# A nanobody interface on the bacterial UPF0235 protein IMF03_03240

The surface that this nanobody covers on IMF03_03240, a bacterial UPF0235 protein, runs from the edge of a β-sheet across neighbouring helices to the C-terminal tail. It mixes nonpolar side chains with lysines, arginines and exposed backbone groups, and the target's N terminus lies to one side.

Target sequence: MSNQPESAVSTYVRDSDQGVVLKVQVQTRASRDEVVGPHGDALKIRITAAPVAGAANKHLLKFLAKKLKVARSQMSITSGATSRAKSIAIEGISAEEVRQRLTRKGFKI

Starting nanobody: QVQLVESGGGSVQAGGSLRLSCAASGTIFNIQIMGWFRQAPGKEREGVAALEVQAGSTYYADSVKGRFTVSLDNAKNTVYLQMNSLKPEDTALYYCAALLFGITDDDDSTDFDYWGQGTQVTVSA

In silico complex, binder last:
């Protein structure tokens, strides 16, 4: 389980001047698209796409855009285009909004 | 894969205390919520307490507020339920459960993903 000090809660996403920077670690050829969860300083993500960089990147951004309710035009890969470890800039959203949209909701006690 | 093992159940007189433990093992880095549930014979399973692993936020059923406390020991990967001022109506099989991040295109479910075997708590008058 992860219960690091304050830095662990926000290490995969940080606010920037025009939005956020999201650090991800991508696994291709998965059985389903999935935000697996925070791991280290990145968000682990599985996608069904083959490990072909252009196609995998397009698939990744489509999946994340859907989950974050942002347009594809708001997103760009700023580092790691050919690496499993990537940084993605996303305009028009805050780090808190990203964290809220990437958690499961509706559980009741 | 996540394995949850409860311990610490037993019999106690009303007004007493028990501390339940839930040891988590396996691929646990992506647990979002740890929860405690209970089920008395002939009743539906009900939520008792929950803890958001990263934020540390806690949630309690009205029937246990002020009496029960959920906490996390990250070094031991163990969640606790401290139960004070126990009442006969707290008698139940207590389960630990984990909700993973695990967000997919098709997953609307809020059911917890992994469950322990349960530990019995019996409170006599």
């Amino acid at each position: 389980m992860s219960n690091q000090p304050e830095s662990a809660v926000s290490t995969y996403v940080r606010d920037s001047d025009q939005g956020v920077v999201l650090k991800v670690q991508v696994q291709t050829r998965a059985s389903r698209d999935e935000v697996v969860g925070p791991h280290g300083d990145a968000l682990k993500i599985r996608i069904t796409a083959a490990p072909v960089a252009g196609a995998a990147n397009k698939h990744l951004l489509k999946f994340l855009a859907k989950k974050l309710k942002v347009a594809r035009s708001q997103m760009s890969i700023t580092s790691g285009a050919t690496s499993r470890a990537k940084s993605i800039a996303i305009e028009g959203i805050s780090a808190e909004e990203v964290r809220q949209r990437l958690t499961r909701k509706g559980f009741k006690i | 894969q996540v394995q949850l093992v409860e311990s610490g159940g037993g019999s106690v007189q009303a007004g007493g205390s028990l501390r339940l433990s839930c040891a988590a093992s396996g691929t646990i880095f992506n647990i979002q919520i740890m929860g405690w549930f209970r089920q008395a014979p002939g009743k539906e399973r009900e939520g008792v307490a929950a803890l958001e692993v990263q934020a540390g936020s806690t949630y309690y059923a009205d029937s246990v507020k002020g009496r029960f406390t959920v906490s996390l020991d990250n070094a031991k990967n163990t969640v606790y339920l401290q139960m004070n001022s126990l009442k006969p109506e707290d008698t139940a099989l207590y389960y630990c459960a984990a909700l993973l991040f695990g967000i997919t295109d098709d997953d609307d479910s809020t059911d917890f993903d992994y469950w322990g075997q349960g530990t019995q708590v019996t409170v006599s008058a």

All structures and outcomes here are computed by structure prediction, and none is measured in an experiment. Each design is compared with the parent, meaning the best design up to that point. Mutations are always in the binder, whose three binding loops are CDR1, CDR2 and CDR3. Numbering is sequential along each chain and follows no antibody scheme.

## CDR1 beside the target's sheet

The first design carries N30E, and predicted affinity rises. The original asparagine rests against target V36 and hydrogen-bonds to its backbone. Glutamate keeps the packing but gives up the hydrogen bond, so direct contacts do not explain the gain. One possibility is that a negative charge suits the neighbourhood of target R46, although no salt bridge appears in this model. N30E is carried forward.

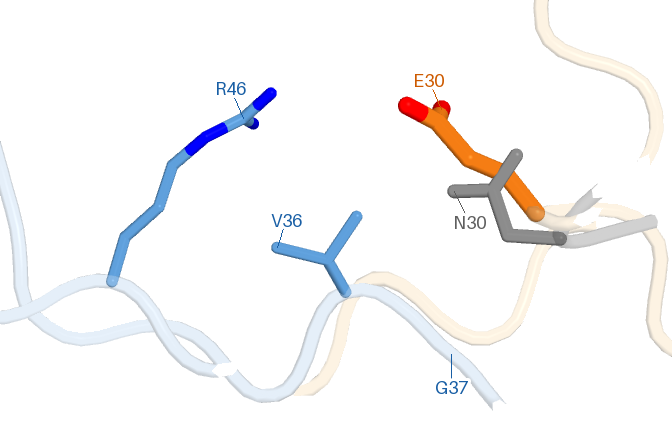
N30E near target V36, G37 and R46, with the old side chain in gray, the new one in orange and target residues in blue. Here and below, any dashes link polar atoms that lie close in one sampled model; the description keeps to bonds found in a majority of the models.

With E30K at the same position, predicted affinity falls sharply. Where glutamate lies against target V36, the lysine design cannot be placed on the target with confidence. Repulsion from target R46 is a reasonable inference, since it fits the order of the variants: negative, then neutral, then positive. The parent keeps E30.

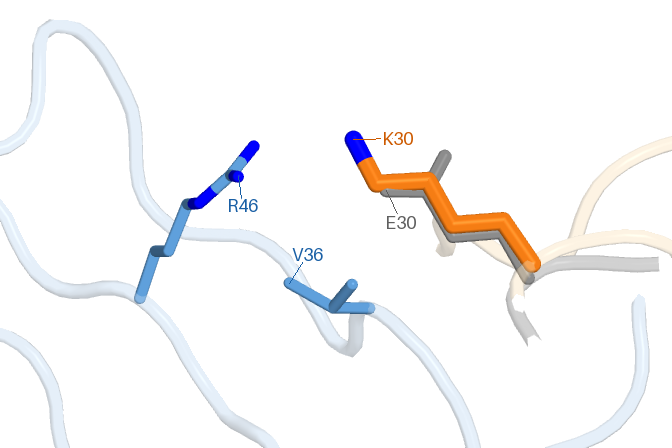
E30K, shown with target V36 and R46.

## The nonpolar side chains of CDR3

F112L, near the end of CDR3, greatly reduces predicted binding. The parent's phenylalanine meets F107 in the target's tail, whereas leucine finds no lasting partner. Other contacts shift as well: binder A50 now touches target F107, and binder Q32 stops packing against target R104. Leucine probably lacks the reach and flat face of the aromatic ring, and F112 stays.

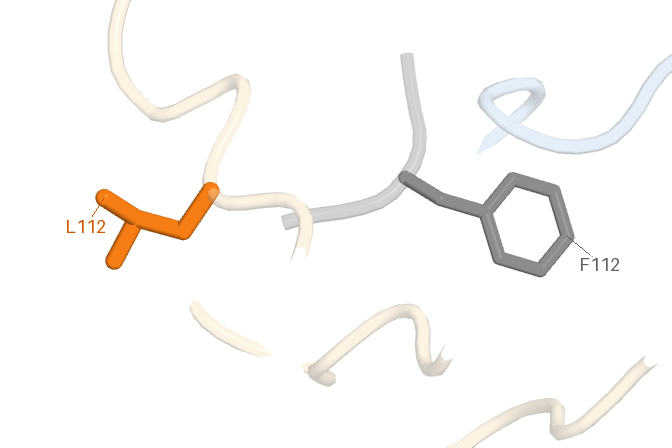
F112L, with the parent binder superimposed on the new pose.

The next design introduces I103Y, and predicted affinity falls steeply. In the parent, isoleucine pairs its backbone with that of target V35 and nestles among target V35, K67, L102 and T103. The tyrosine design yields no reliable placement. Its longer, rigid side chain may not fit this space while preserving the backbone pairing, and isoleucine is retained.

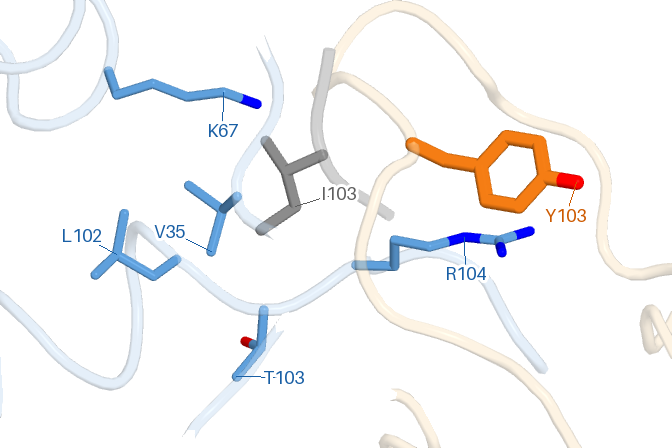
I103Y among target V35, K67, L102, T103 and R104.

At the start of CDR3, L99I leaves predicted binding much reduced. Both isomers touch target R104 and F107, while binder I28 and V53 lose contact with the target's N terminus. The local contacts do not account for so large an effect, though branching closer to the backbone could alter how the loop sits. The parent keeps L99.

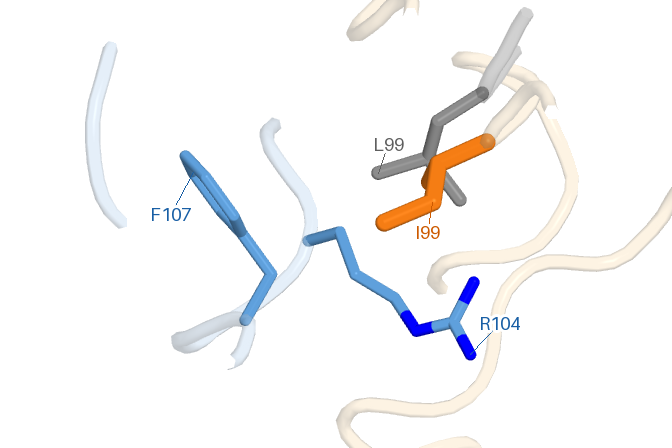
L99I beside target R104 and F107.

Predicted binding is improved by F101W, two residues further along. Phenylalanine covers target G37 and P38. Tryptophan keeps these and extends to target Y12, V35, V36, L43 and L102, and its backbone hydrogen-bonds to target R104. Binder Q32 also gains a hydrogen bond to the backbone of target L102, although some N-terminal target contacts disappear. The larger ring appears to fill a mostly nonpolar hollow that phenylalanine only partly occupies. The parent is now N30E+F101W.

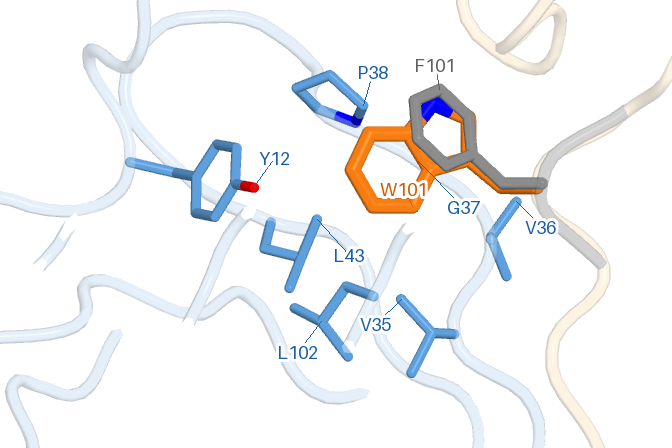
F101W with target Y12, V35, V36, G37, P38, L43 and L102.

## The CDR2 turn

With A55R, predicted binding is essentially unchanged. Alanine only grazes target Q4, while the long arginine reaches target E96 and forms a salt bridge. An ion pair at the rim of an interface may barely repay the cost of displacing water and ordering a flexible side chain. The mutation is not adopted.

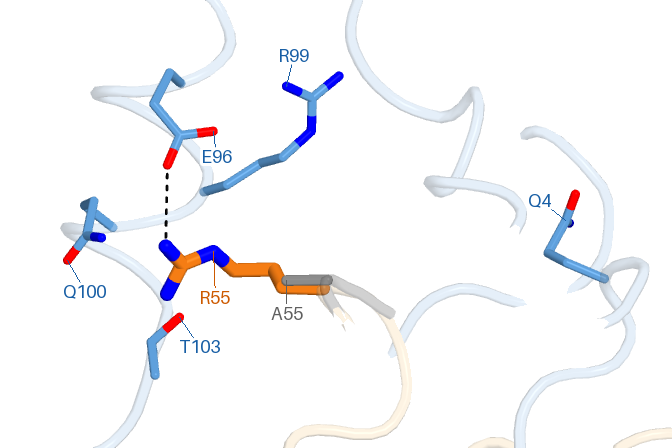
A55R with target Q4, E96, R99, Q100 and T103.

Next door, G56Y also leaves predicted binding about the same. Glycine brushes target N3 and Q4, and tyrosine makes similarly faint contact with target E6. The ring seems to find no surface against which to bury itself, and the parent keeps its glycine.

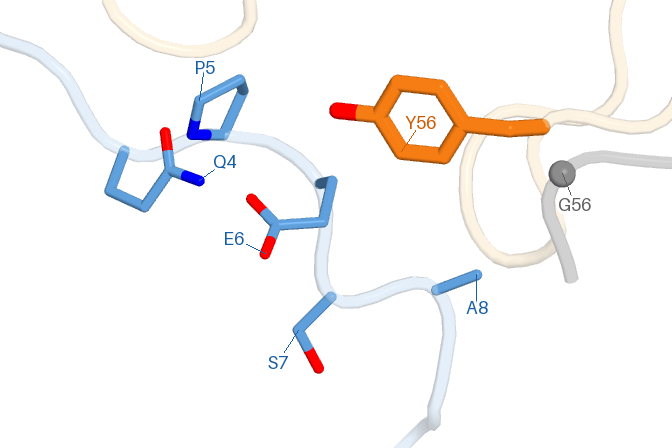
G56Y alongside target residues Q4 to A8.

A55Q returns to the previous position, and predicted affinity falls. Glutamine loses alanine's light touch on target Q4 and gains no stable replacement. Further away, binder Q32 loses its hydrogen bond to target L102, binder L99 leaves target F107, and binder W101 leaves target V35. The cost may therefore come from a shift in the wider interface. A55 remains.

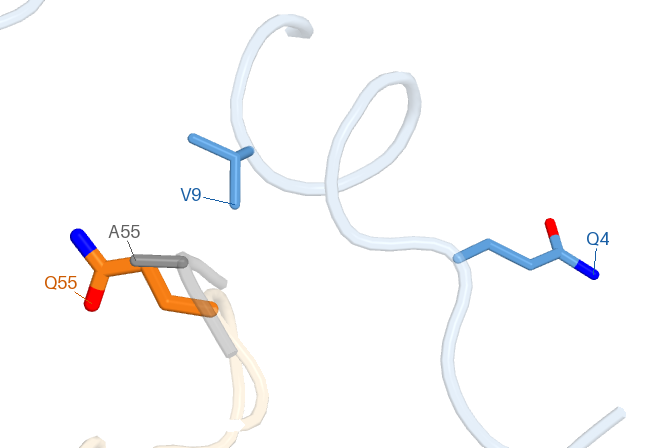
A55Q near target Q4 and V9.

## Polar side chains in CDR3 and CDR1

In CDR3, T104V reduces predicted binding. Valine resembles threonine in shape, and both lie against target R32 and E34 with a backbone hydrogen bond to target K67. A hydroxyl plausibly suits these charged neighbours better than a methyl group does. Binder W101 also loses its hydrogen bond to target R104, although binder D105 gains one to target K67. Threonine is kept.

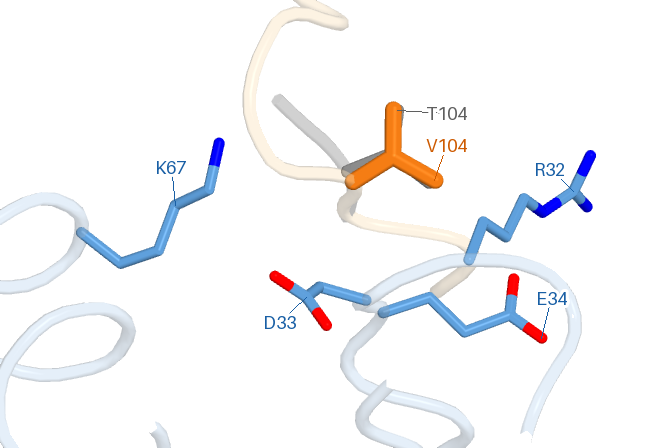
T104V with target R32, D33, E34 and K67.

When CDR1 receives Q32L, predicted affinity falls. Glutamine sits against target T103 and R104 and hydrogen-bonds to the backbone of target L102 and R104. Leucine's side chain cannot form such bonds and retains only the packing against R104. The bond from binder W101 to that arginine is lost too. Exposed target backbone seems to favor a polar partner here, and Q32 stays.

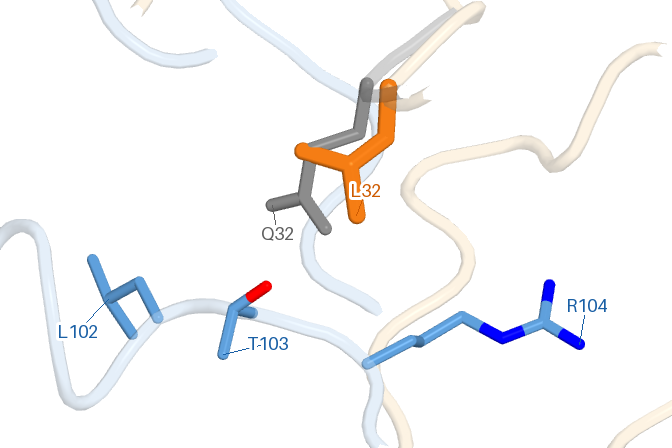
Q32L beside target L102, T103 and R104.

## CDR2 and the target's N terminus

The design with A55L shows no appreciable change in predicted binding. Leucine trades alanine's glancing contact with target Q4 for packing against target R99, and binder I28, M34 and V53 pick up target M1. These peripheral contacts apparently add little, perhaps because a chain end is easily rearranged. The parent stays as it is.

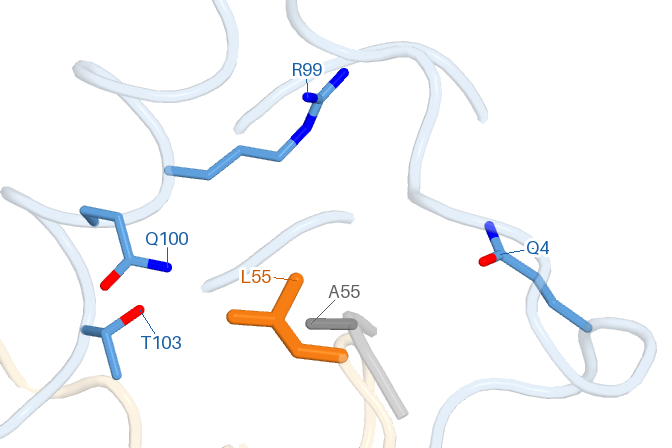
A55L with target Q4, R99, Q100 and T103.

Q54W places a large ring in CDR2, and predicted binding is reduced. Glutamine touches target P38; tryptophan keeps that contact and adds target S2, Q4 and A8. Meanwhile, binder F29 parts from target K44. Extra contact with the N-terminal loop may be worth less than an undisturbed fit against the sheet. The parent retains Q54.

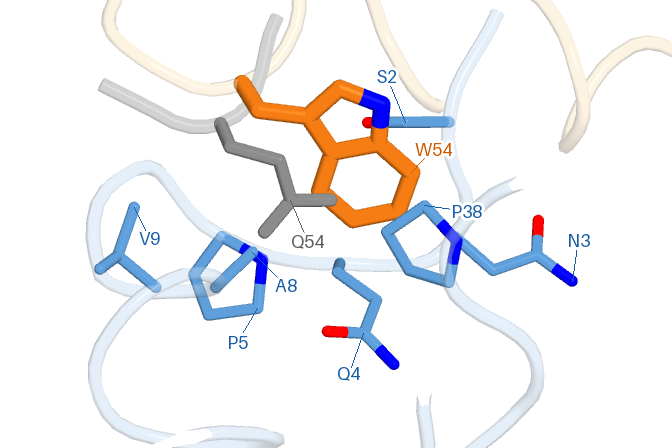
Q54W with target P38 and N-terminal residues including S2, Q4 and A8.

## Along the target's tail and sheet

With L99Y in CDR3, predicted affinity falls. Like leucine, tyrosine lies against target R104 and F107, and it adds hydrogen bonds to R104 and to the backbone of target K105 and F107. Binder E30 even gains a salt bridge to target R46. However, binder Q32 loses its bond to target L102, binder Y59 leaves target I109, and binder W101 leaves target Y12. Together with L99I, this suggests that leucine's particular shape best suits the surrounding interface, and L99 is kept.

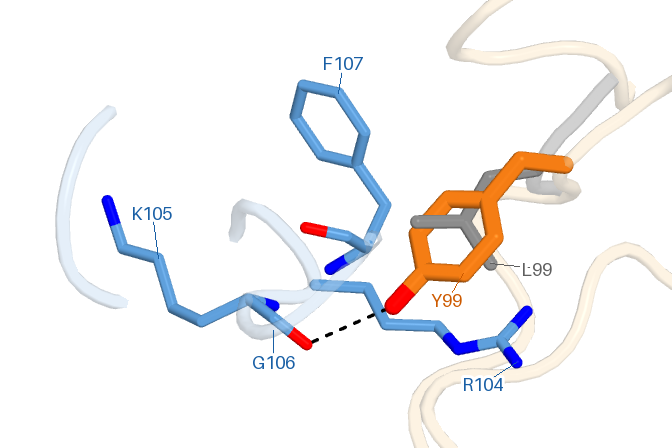
L99Y against target R104, K105, G106 and F107.

F29R, in CDR1, reduces predicted binding. Phenylalanine spreads across target V36, H39 and K44, whereas arginine only skims H39, and binder W101 loses contact with target L102. The likely cost is the missing ring packing, possibly compounded by a positive charge near target K44. F29 remains in the parent.

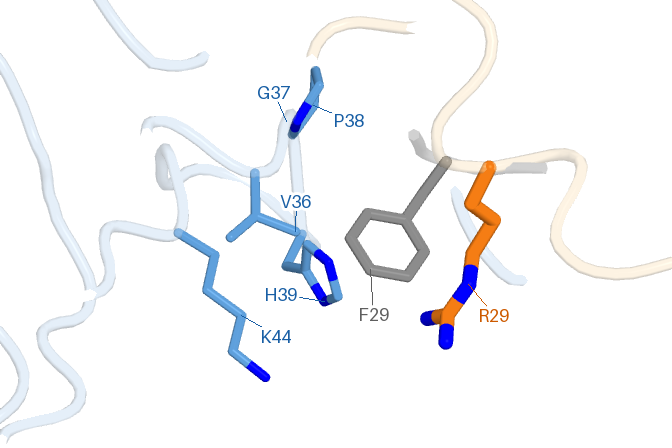
F29R with target V36, G37, P38, H39 and K44.

The CDR2 mutation Y59Q lowers predicted affinity. Both side chains contact target F107 and I109, so the partners alone do not explain the difference. A broad aromatic ring probably covers these nonpolar residues better than a slender polar amide. New contacts elsewhere with target M1 do not compensate, and Y59 stays.

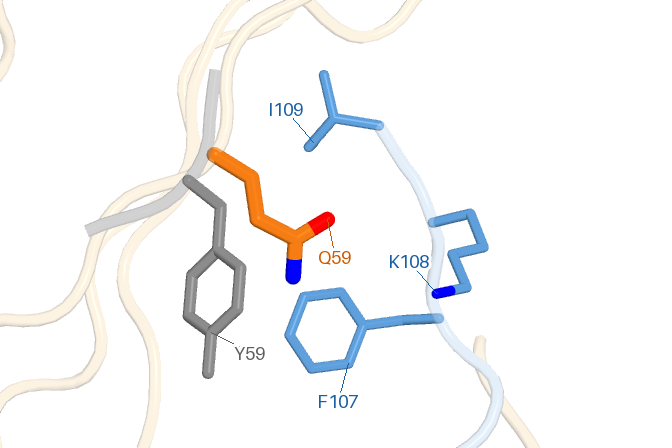
Y59Q beside target F107, K108 and I109.

Back in the CDR2 turn, A55T makes predicted affinity fall sharply. Threonine has no persistent target contact in place of alanine's slight one with Q4, and binder W101 loses its packing with target V35 and L43 and its hydrogen bond to target R104. Size alone cannot be the cause, because arginine and leucine are tolerated. As with glutamine, the effect seems indirect, by a route the contacts do not reveal. Alanine is retained.

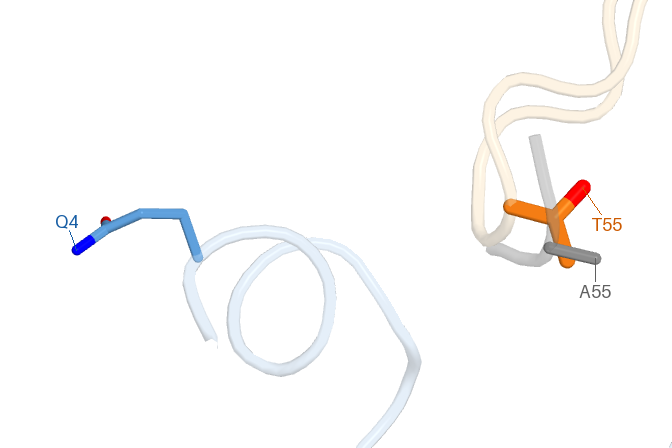
A55T near target Q4.

A50V enlarges a side chain at the start of CDR2, and predicted binding is greatly reduced. Alanine touches target I109, and valine reaches target F107 as well. Yet binder L99 loses target F107, binder F29 loses target K44, and binder D105 loses its salt bridge to target K66. The added bulk may crowd the tail and shift the whole binder. The parent keeps A50.

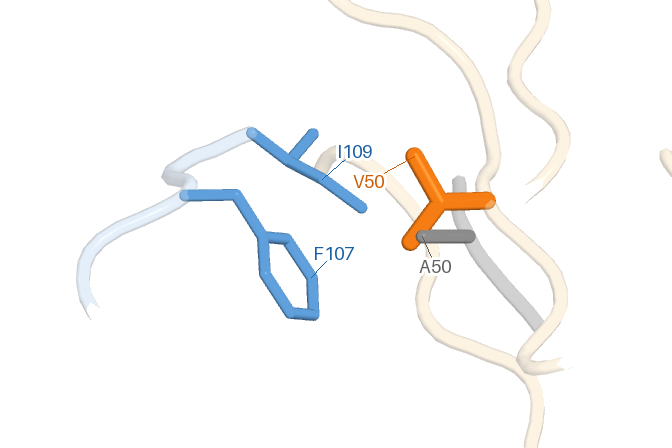
A50V with target F107 and I109.

With S109Q in CDR3, predicted binding is effectively unchanged. Serine and glutamine both hydrogen-bond to target R104 through the binder's backbone, which probably explains why the exchange of side chains matters so little. The mutation is not carried forward.

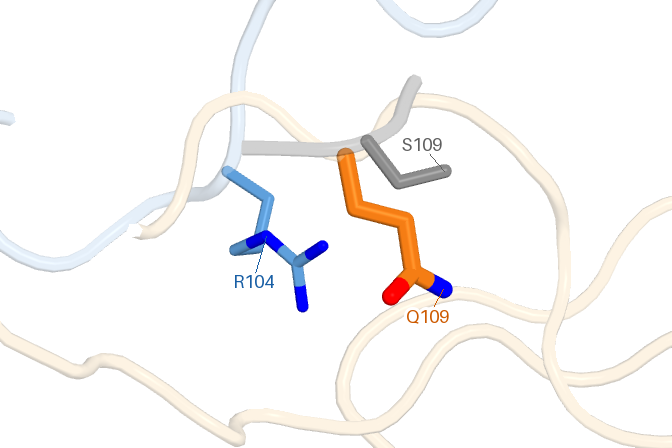
S109Q beside target R104.

## The interface as a whole

The best design overall is N30E+F101W. Its predicted binding is greatly improved over that of the starting nanobody, and its interface is modelled with moderate confidence.

Final nanobody: QVQLVESGGGSVQAGGSLRLSCAASGTIFEIQIMGWFRQAPGKEREGVAALEVQAGSTYYADSVKGRFTVSLDNAKNTVYLQMNSLKPEDTALYYCAALLWGITDDDDSTDFDYWGQGTQVTVSA

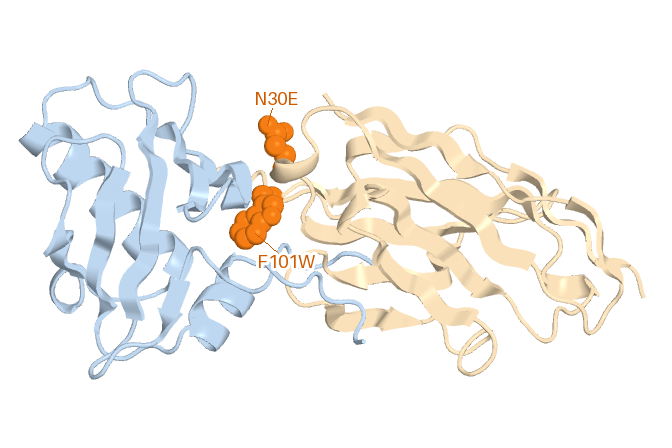
The final complex, with the target in pale blue, the binder in pale orange and the side chains of N30E and F101W as orange spheres.

The predictions favor a binder whose CDR3 runs along the target's sheet, pairing the backbone of binder G102 and I103 with target V35. Tryptophan is preferred at binder position 101 and a compact nonpolar isoleucine at 103. Polar T104 and acidic D105 of the binder face charged target residues, although D105 itself is untested. In CDR1, the preferences are an aromatic ring at 29, a negative charge at 30 and a glutamine at 32 that can bond to target backbone.

Around F107 and I109 in the target's tail, the predictions favor a closely fitted nonpolar group of binder residues: small A50, aromatic Y59 and F112, and leucine at 99. They disfavor positive charge at binder positions 29 and 30, extra bulk at 50, 54 and 103, and threonine or glutamine at 55. Added contacts at the rim or with the target's N terminus bring no predicted benefit in these designs, so a new contact is best judged by what happens to the rest of the interface.